# Mutating a minibinder against Cas2

The target is the bacterial CRISPR-associated endoribonuclease Cas2.

Target sequence: MGKLFVVVSYDVSDDRKRRKLAKFLLDYGKRVQKSVFEVVASRKSVEKMKRRARKFIDEETDSIRYYTLCGRCVVAVEHYGAGPPPEEEEDLIVV

Starting binder sequence: SVEEELEEAFDLWVAASNKLEAMESERDAREVRELAERGKRILERLLEKYPGEPGVRDFANFLIRLIEEVLRKLEEAEAAS

Predicted complex (target, then binder):
């Protein structure tokens, strides 16, 4: 199995929870910005990361979003928590 | 490929961000702007070319917001000098 290229973006209100999430994500990838990580890992490792990351956030106030670049799908977007959901496929009918 | 162009734009944003943080000269400022604007142009073209791809739209808009923040901070730094 090949490796995935995943961008992780999070918005966590509580400073302590935010620091713990960042420390957790360092086990999987590198921090490229305050709340943005780059992860290059196996699908199994990425899925484990996503599952475990949920416990660092409050679903009502915080969010975490994953952008996966993969050869079959152009970009898979996964969102957990508060805020706007990922964009949905739209009809191409012009306004 | 679309994936390669998105990764390039991501890398350009990272490079622009890092250069901004280490900025010491007007040459550095020009490089920051050049990297950021090149990344933004890639993303805007992808948004025009792939309007029916929600993943592309979501990620491109995410990166554009980050790039615009870099450009805003650059303007603030230039105004303060």
């Amino acid at each position: 199995m090949g490796k995935l290229f995943v961008v992780v973006s999070y918005d966590v209100s509580d400073d302590r929870k935010r620091r713990k999430l960042a420390k957790f994500l360092l086990d999987y990838g590198k921090r490229v910005q305050k709340s943005v990580f780059e992860v290059v890992a196996s699908r199994k490792s990425v899925e484990k990361m996503k599952r475990r990351a949920r416990k660092f956030i409050d679903e009502e106030t915080d969010s975490i979003r994953y952008y996966t670049l993969c050869g079959r799908c152009v970009v898979a977007v996964e969102h957990y928590g508060a805020g706007p959901p990922p964009e949905e496929e739209e009809d191409l009918i012009v306004v | 490929s679309v994936e390669e162009e998105l990764e390039e734009a991501f890398d350009l944003w990272v490079a622009a961000s890092n250069k901004l943080e280490a900025m010491e000269s007007e040459r550095d400022a020009r490089e920051v702007r050049e990297l950021a604007e090149r990344g933004k142009r890639i993303l805007e073209r992808l948004l025009e070319k792939y309007p029916g791809e929600p993943g592309v739209r979501d990620f491109a808009n995410f990166l554009i917001r980050l790039i615009e923040e870099v450009l805003r901070k650059l303007e603030e730094a230039e105004a303060a000098s």

Every structure and effect reported here rests on computer prediction, not measurement.

1. E3R and D11H change binder Glu3, which hydrogen-bonds to the backbone of target Gly71, and Asp11, which has no regular partner. What is the predicted consequence? Enhanced binding, and both mutations are kept. Arg3 lies against target Leu69 and Cys70, while His11 grazes Phe5 and Glu38. Removing an acid near Glu38 may ease repulsion, but neither mutation can be credited alone.

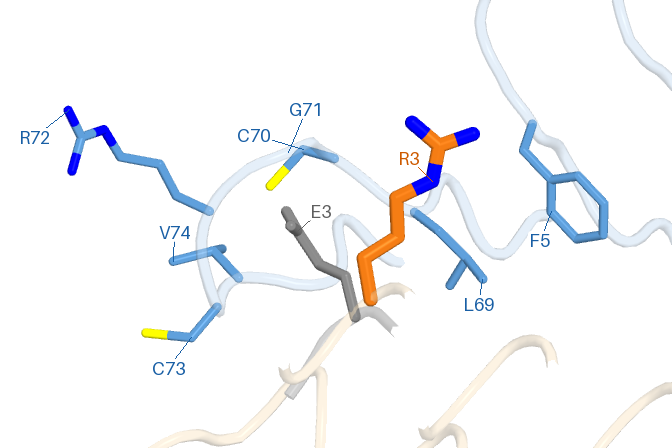
E3R near target Leu69, Cys70 and Gly71, with the old side chain gray, the new one orange and target residues blue. Dashes in these pictures mark polar contacts in a single prediction; some don't hold up in repeat predictions, and the text doesn't count them.

2. Binder Glu7 rests against target Phe5. Is E7I predicted to be better than, worse than or equivalent to the best design so far? Better, and it is carried forward. Ile7 touches both Phe5 and Leu69 of the target, and binder Arg3 gains a hydrogen bond to the Leu69 backbone. This nonpolar patch probably suits a hydrocarbon better than a carboxylate.

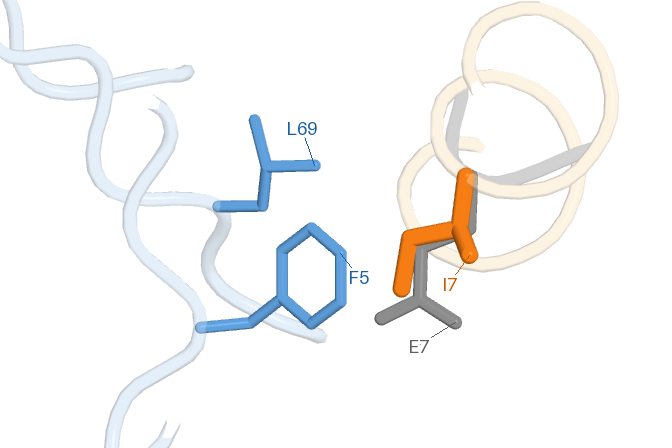
E7I beside target Phe5 and Leu69.

3. Binder Leu6 touches target Leu69, and binder Arg57 forms a salt bridge with target Glu87. In brief, what is the modelled effect of L6T with R57Y? A large decline, so both are dropped. Thr6 only skims Leu69, and Tyr57 lies along target Glu87 to Glu89 without the bridge. Either loss could be responsible.

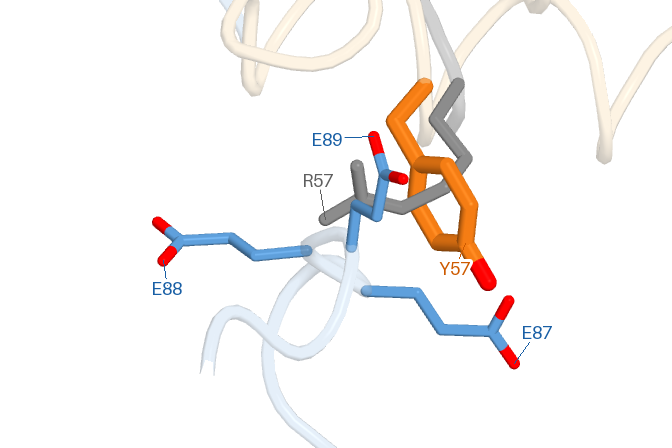
R57Y with target Glu87, Glu88 and Glu89.

4. Binder Arg3 contacts target Leu69 to Gly71 and hydrogen-bonds to the Leu69 backbone. How is R3Q expected to affect binding? It is essentially unaltered, and Arg3 stays. Gln3 bonds to the backbone at Leu69 and Gly71, suggesting that this loop needs no positive charge from the binder.

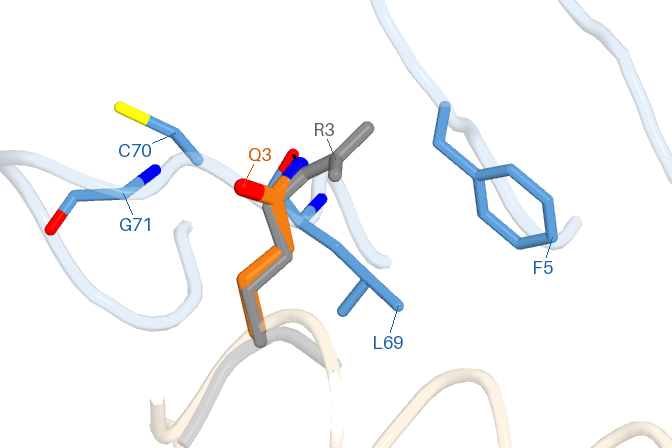
R3Q near target Leu69, Cys70 and Gly71.

5. Binder Phe59, in helix 3, sits against target Val7, Tyr67 and Leu69. Does F59D give a better, worse or equivalent binder in the prediction? A far worse one, which is set aside. The binder shifts, and Asp59 touches Leu69 and bonds to the backbone of target Cys70 and Gly71. A small, charged side chain probably cannot cover the hydrophobic strand surface as the ring does.

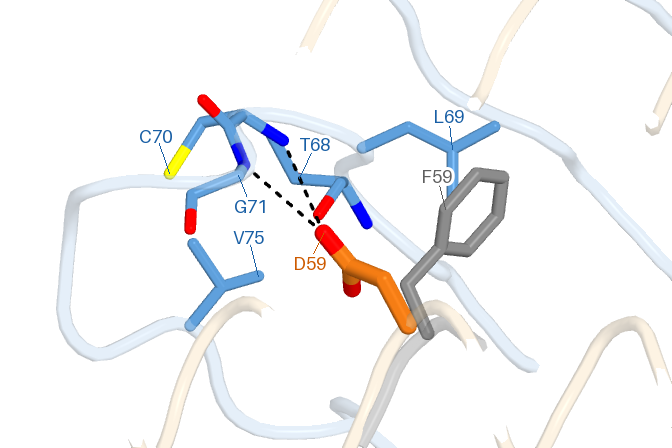
F59D near target Leu69, Cys70 and Gly71, with the old binder laid onto the new pose.

6. Binder Leu6 and Val14 touch target Leu69 and Val32, respectively. What, in short, do L6I and V14L do to computed binding? It declines sharply, and neither is kept. Both positions retain their partners, but binder Arg3 and His11 lose hydrogen bonds and binder Phe10 loses target Val36. Altered side-chain shape at either site may disturb how helix 1 sits.

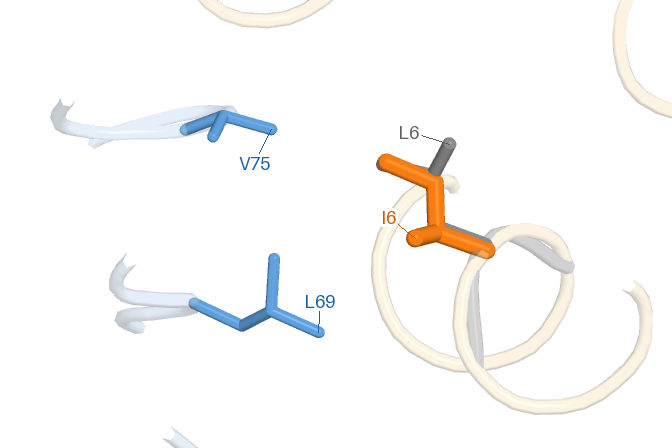
L6I beside target Leu69 and Val75.

7. Binder Phe62 leans on target Ser9 and Tyr67. What consequence is predicted for F62S? Reduced binding, so Phe62 remains. Ser62 hydrogen-bonds to Tyr67, while binder Ile7 and Phe10 lose their contacts with target Leu69 and Glu38, respectively. The new bond apparently cannot make up for the missing ring.

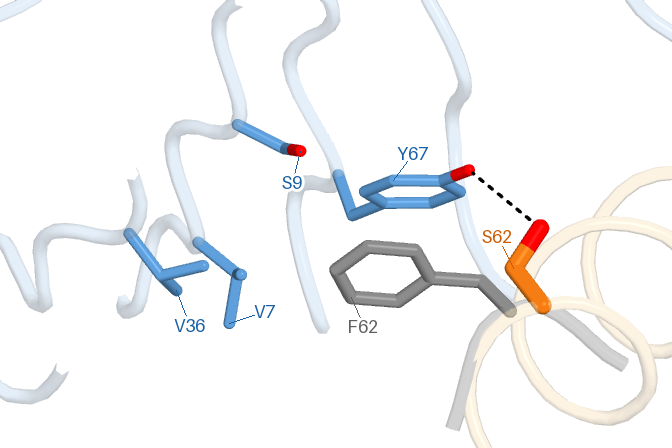
F62S among target Val7, Ser9, Val36 and Tyr67.

8. Binder Leu6 touches target Leu69, His11 hydrogen-bonds to target Glu38, and Glu53 and Val56 brush target Val74 and Val75. Is the mutant with L6F, H11W, E53Y and V56F modelled as better, worse or equivalent? Much worse, and it is discarded. Tyr53 and Phe56 reach target Asp91 and Ile93, and Trp11 meets target Val32 and Glu38 without the hydrogen bond. Binder Arg3 and Phe10 lose contacts, so the added bulk may spoil the existing fit.

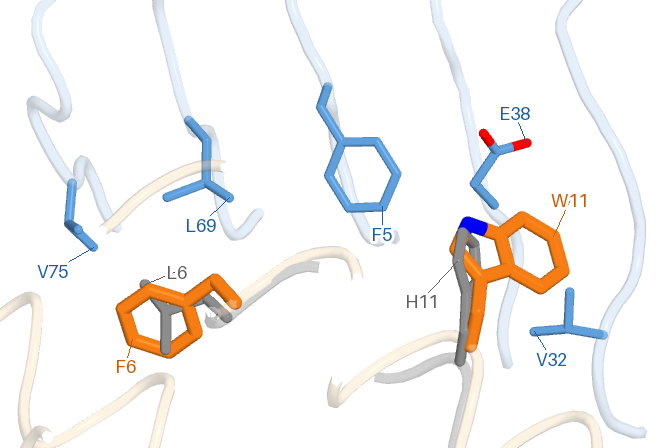
H11W and L6F with target Val32, Glu38 and Leu69.

9. Binder Phe10 nestles among target Phe5, Val7, Val32, Val36 and Glu38, while binder Phe59 covers target Val7, Tyr67 and Leu69. Briefly, what is the expected effect of F10H with F59I? A steep decline, and both phenylalanines stay. The mutant cannot be placed reliably, so its contacts are unknown. The polar histidine, the smaller isoleucine or both may undermine the hydrophobic interface.

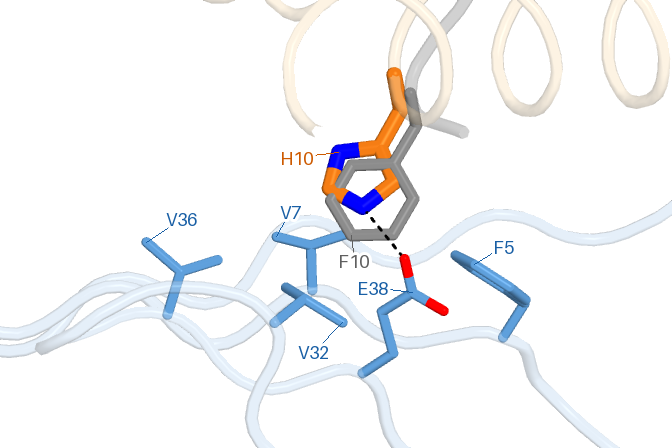
F10H with target Phe5, Val7, Val32, Val36 and Glu38.

10. Binder Arg3 runs along target Leu69 to Gly71, bonding to the Leu69 backbone. What does R3K mean for predicted binding? It is about the same, so Arg3 is retained. Lys3 touches Leu69 and Cys70 without that hydrogen bond, which suggests the bond is dispensable.

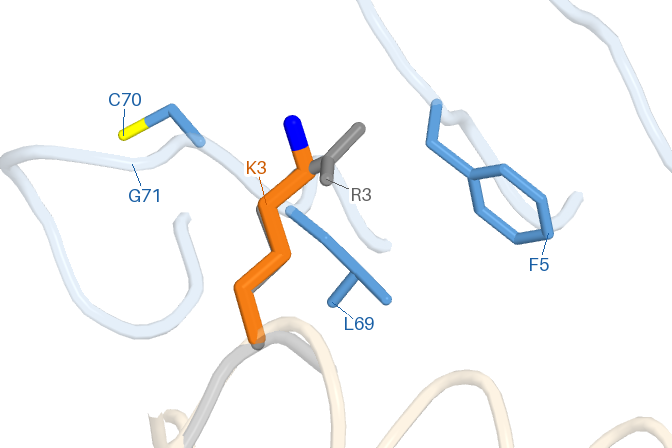
R3K beside target Leu69, Cys70 and Gly71.

11. Binder Asp58 forms a salt bridge with target Arg65 and hydrogen bonds with target Tyr67 and the Glu87 backbone. Binder Glu53 grazes target Val74, while binder Ala36 and Leu71 make no lasting contact. Are A36G, E53D, D58A and L71F together computed to be better, worse or equivalent? Roughly equivalent, and none is adopted. Ala58 merely touches Glu87, and the other three positions engage the target no more than before. The polar network of Asp58 may be worth little, unless another mutation offsets its loss.

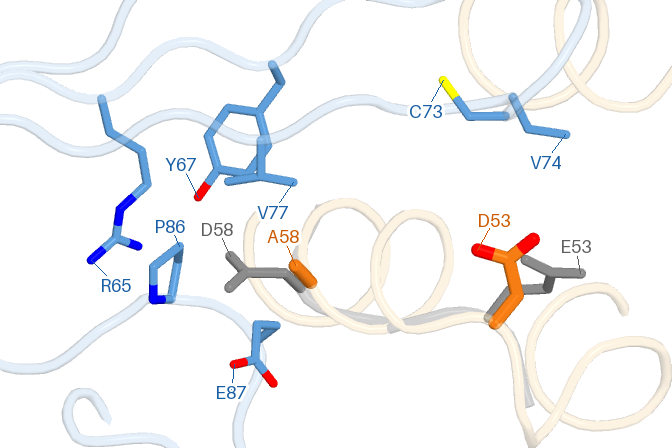
D58A and E53D near target Arg65, Tyr67, Val74 and Glu87.

12. Binder Phe10 sits on the target strands around Phe5, Val7 and Val32. What is predicted for F10Q? A large decline, so it is not kept. No dependable binding arrangement emerges, and the polar amide is presumably a poor substitute for a ring on this mostly nonpolar surface.

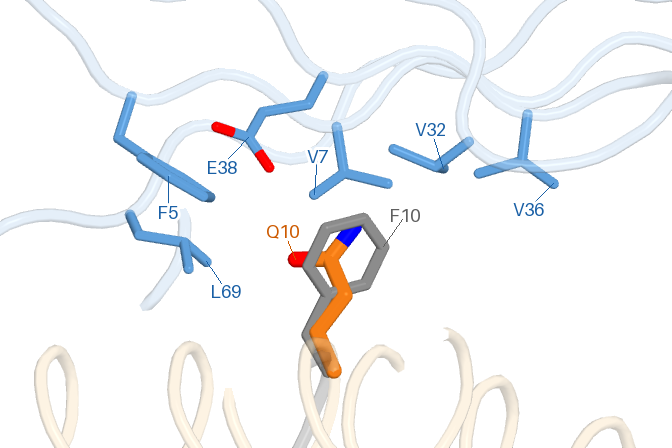
F10Q laid onto the earlier design's pose, with target Phe5, Val7, Val32 and Val36.

13. Binder Trp13 touches target Gln33 and Val36, Ser17 just reaches Gln33, Glu44 has no steady partner, and Asp58 bonds to target Arg65, Tyr67 and Glu87. What is the modelled consequence of W13E, S17Y, E44R and D58S? Enhanced binding, making this the best design so far. Tyr17 rests on Gln33, Glu13 and Ser58 make only faint contact, and Arg44 stays unengaged. Binder Arg57 moves its salt bridge from target Glu87 to Asp91. The tyrosine or the new pairing may help, but the contacts do not single out a cause.

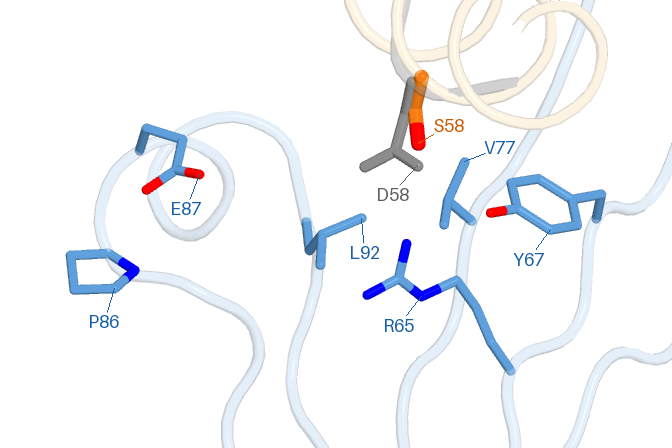
D58S among target Arg65, Tyr67, Val77 and Glu87.

14. Binder Arg57 pairs with target Asp91, and binder Arg65 pairs with target Glu88 while lying close to the target's own Arg65. Is R57H with R65K expected to be better, worse or equivalent? About equivalent, and both arginines stay. Neither new residue keeps a steady contact. The salt bridges may add little, or relief of like-charge repulsion may balance their loss.

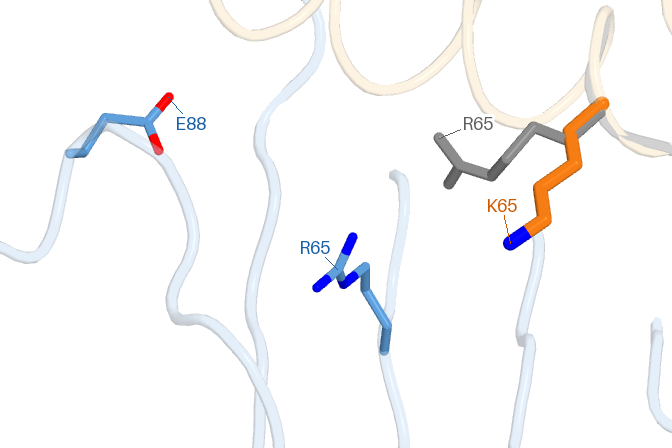
Binder R65K near target Arg65 and Glu88.

15. Glu53, in a binder loop, brushes target Val74. What effect does E53Q have on predicted binding? Essentially none, and Glu53 remains. Gln53 settles more fully against Val74, but this contact seems to matter little.

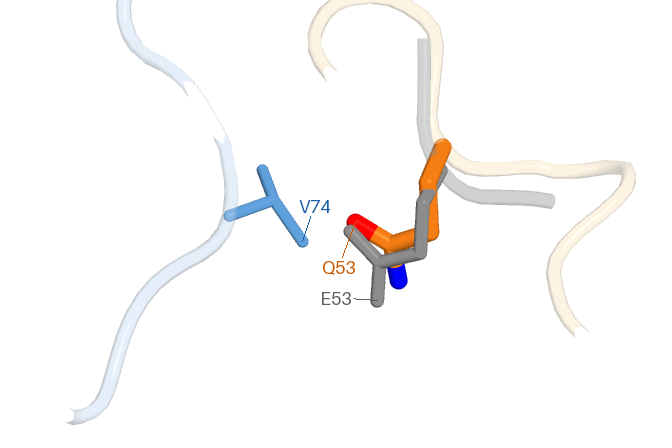
E53Q beside target Val74.

16. Binder Phe10 touches target Glu38 as well as Phe5, Val7, Val32 and Val36. What is the computed consequence of F10R? Greatly reduced binding, and the mutant is dropped. Its position on the target is uncertain. Burying a charge among nonpolar residues probably costs more than any pairing with Glu38 could return.

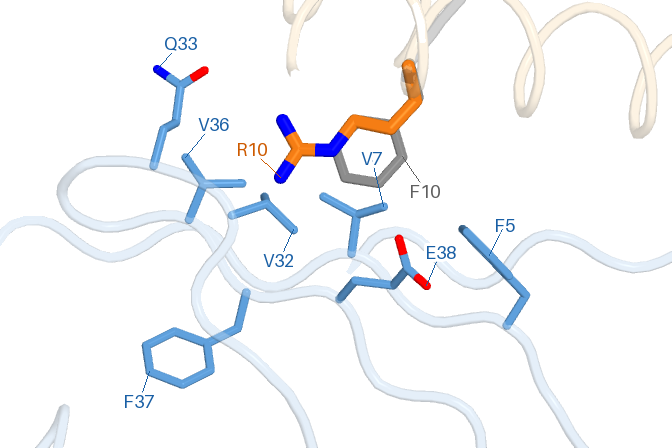
F10R laid onto the earlier design's pose, with target Phe5, Val32, Val36 and Glu38.

17. The ring of binder Phe10 spans target Phe5, Val7, Val32, Val36 and Glu38. Is F10V predicted to be a better, worse or equivalent binder? Far worse, so Phe10 stays. The mutant has no trustworthy placement. Valine is nonpolar but small and less suited to helices, so hydrophobicity alone appears insufficient here.

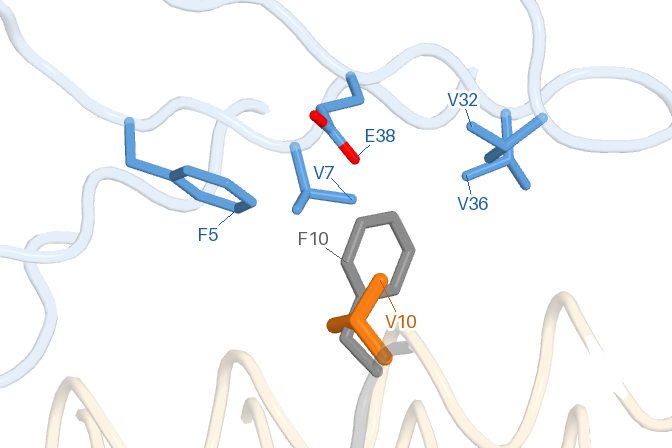
F10V laid onto the earlier design's pose, with target Phe5, Val7, Val32 and Val36.

The best design overall is mutant 13, which carries E3R, E7I, D11H, W13E, S17Y, E44R and D58S. It is predicted to bind far better than the starting design, and its interface is modelled with confidence.

Final binder sequence: SVREELIEAFHLEVAAYNKLEAMESERDAREVRELAERGKRILRRLLEKYPGEPGVRSFANFLIRLIEEVLRKLEEAEAAS

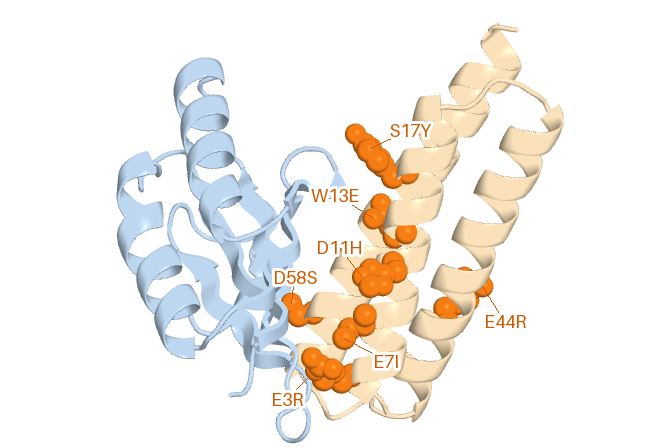
The final complex, with the target pale blue, the binder pale orange and side chains that differ from the start as orange spheres.

The predictions favor a binder that covers the target's nonpolar strand surface with aromatic rings: Phe10 on target Phe5, Val7, Val32 and Val36; Phe59 on target Val7, Tyr67, Leu69 and Val75; and Phe62 on target Ser9, Val36 and Tyr67. Beside them, they prefer isoleucine to glutamate at binder position 7. Binder Leu6 seems worth keeping, although it is only ever replaced alongside other mutations.

Elsewhere on the binder there is more freedom. Arginine, glutamine and lysine serve about equally at position 3, and positions 53, 57, 58 and 65 tolerate some change, even at the cost of salt bridges. His11 and Tyr17 belong to favored combinations, but their individual worth is unknown. The predictions argue against smaller, polar or charged replacements for the three interface phenylalanines, and against crowding the interface with several more large rings at once.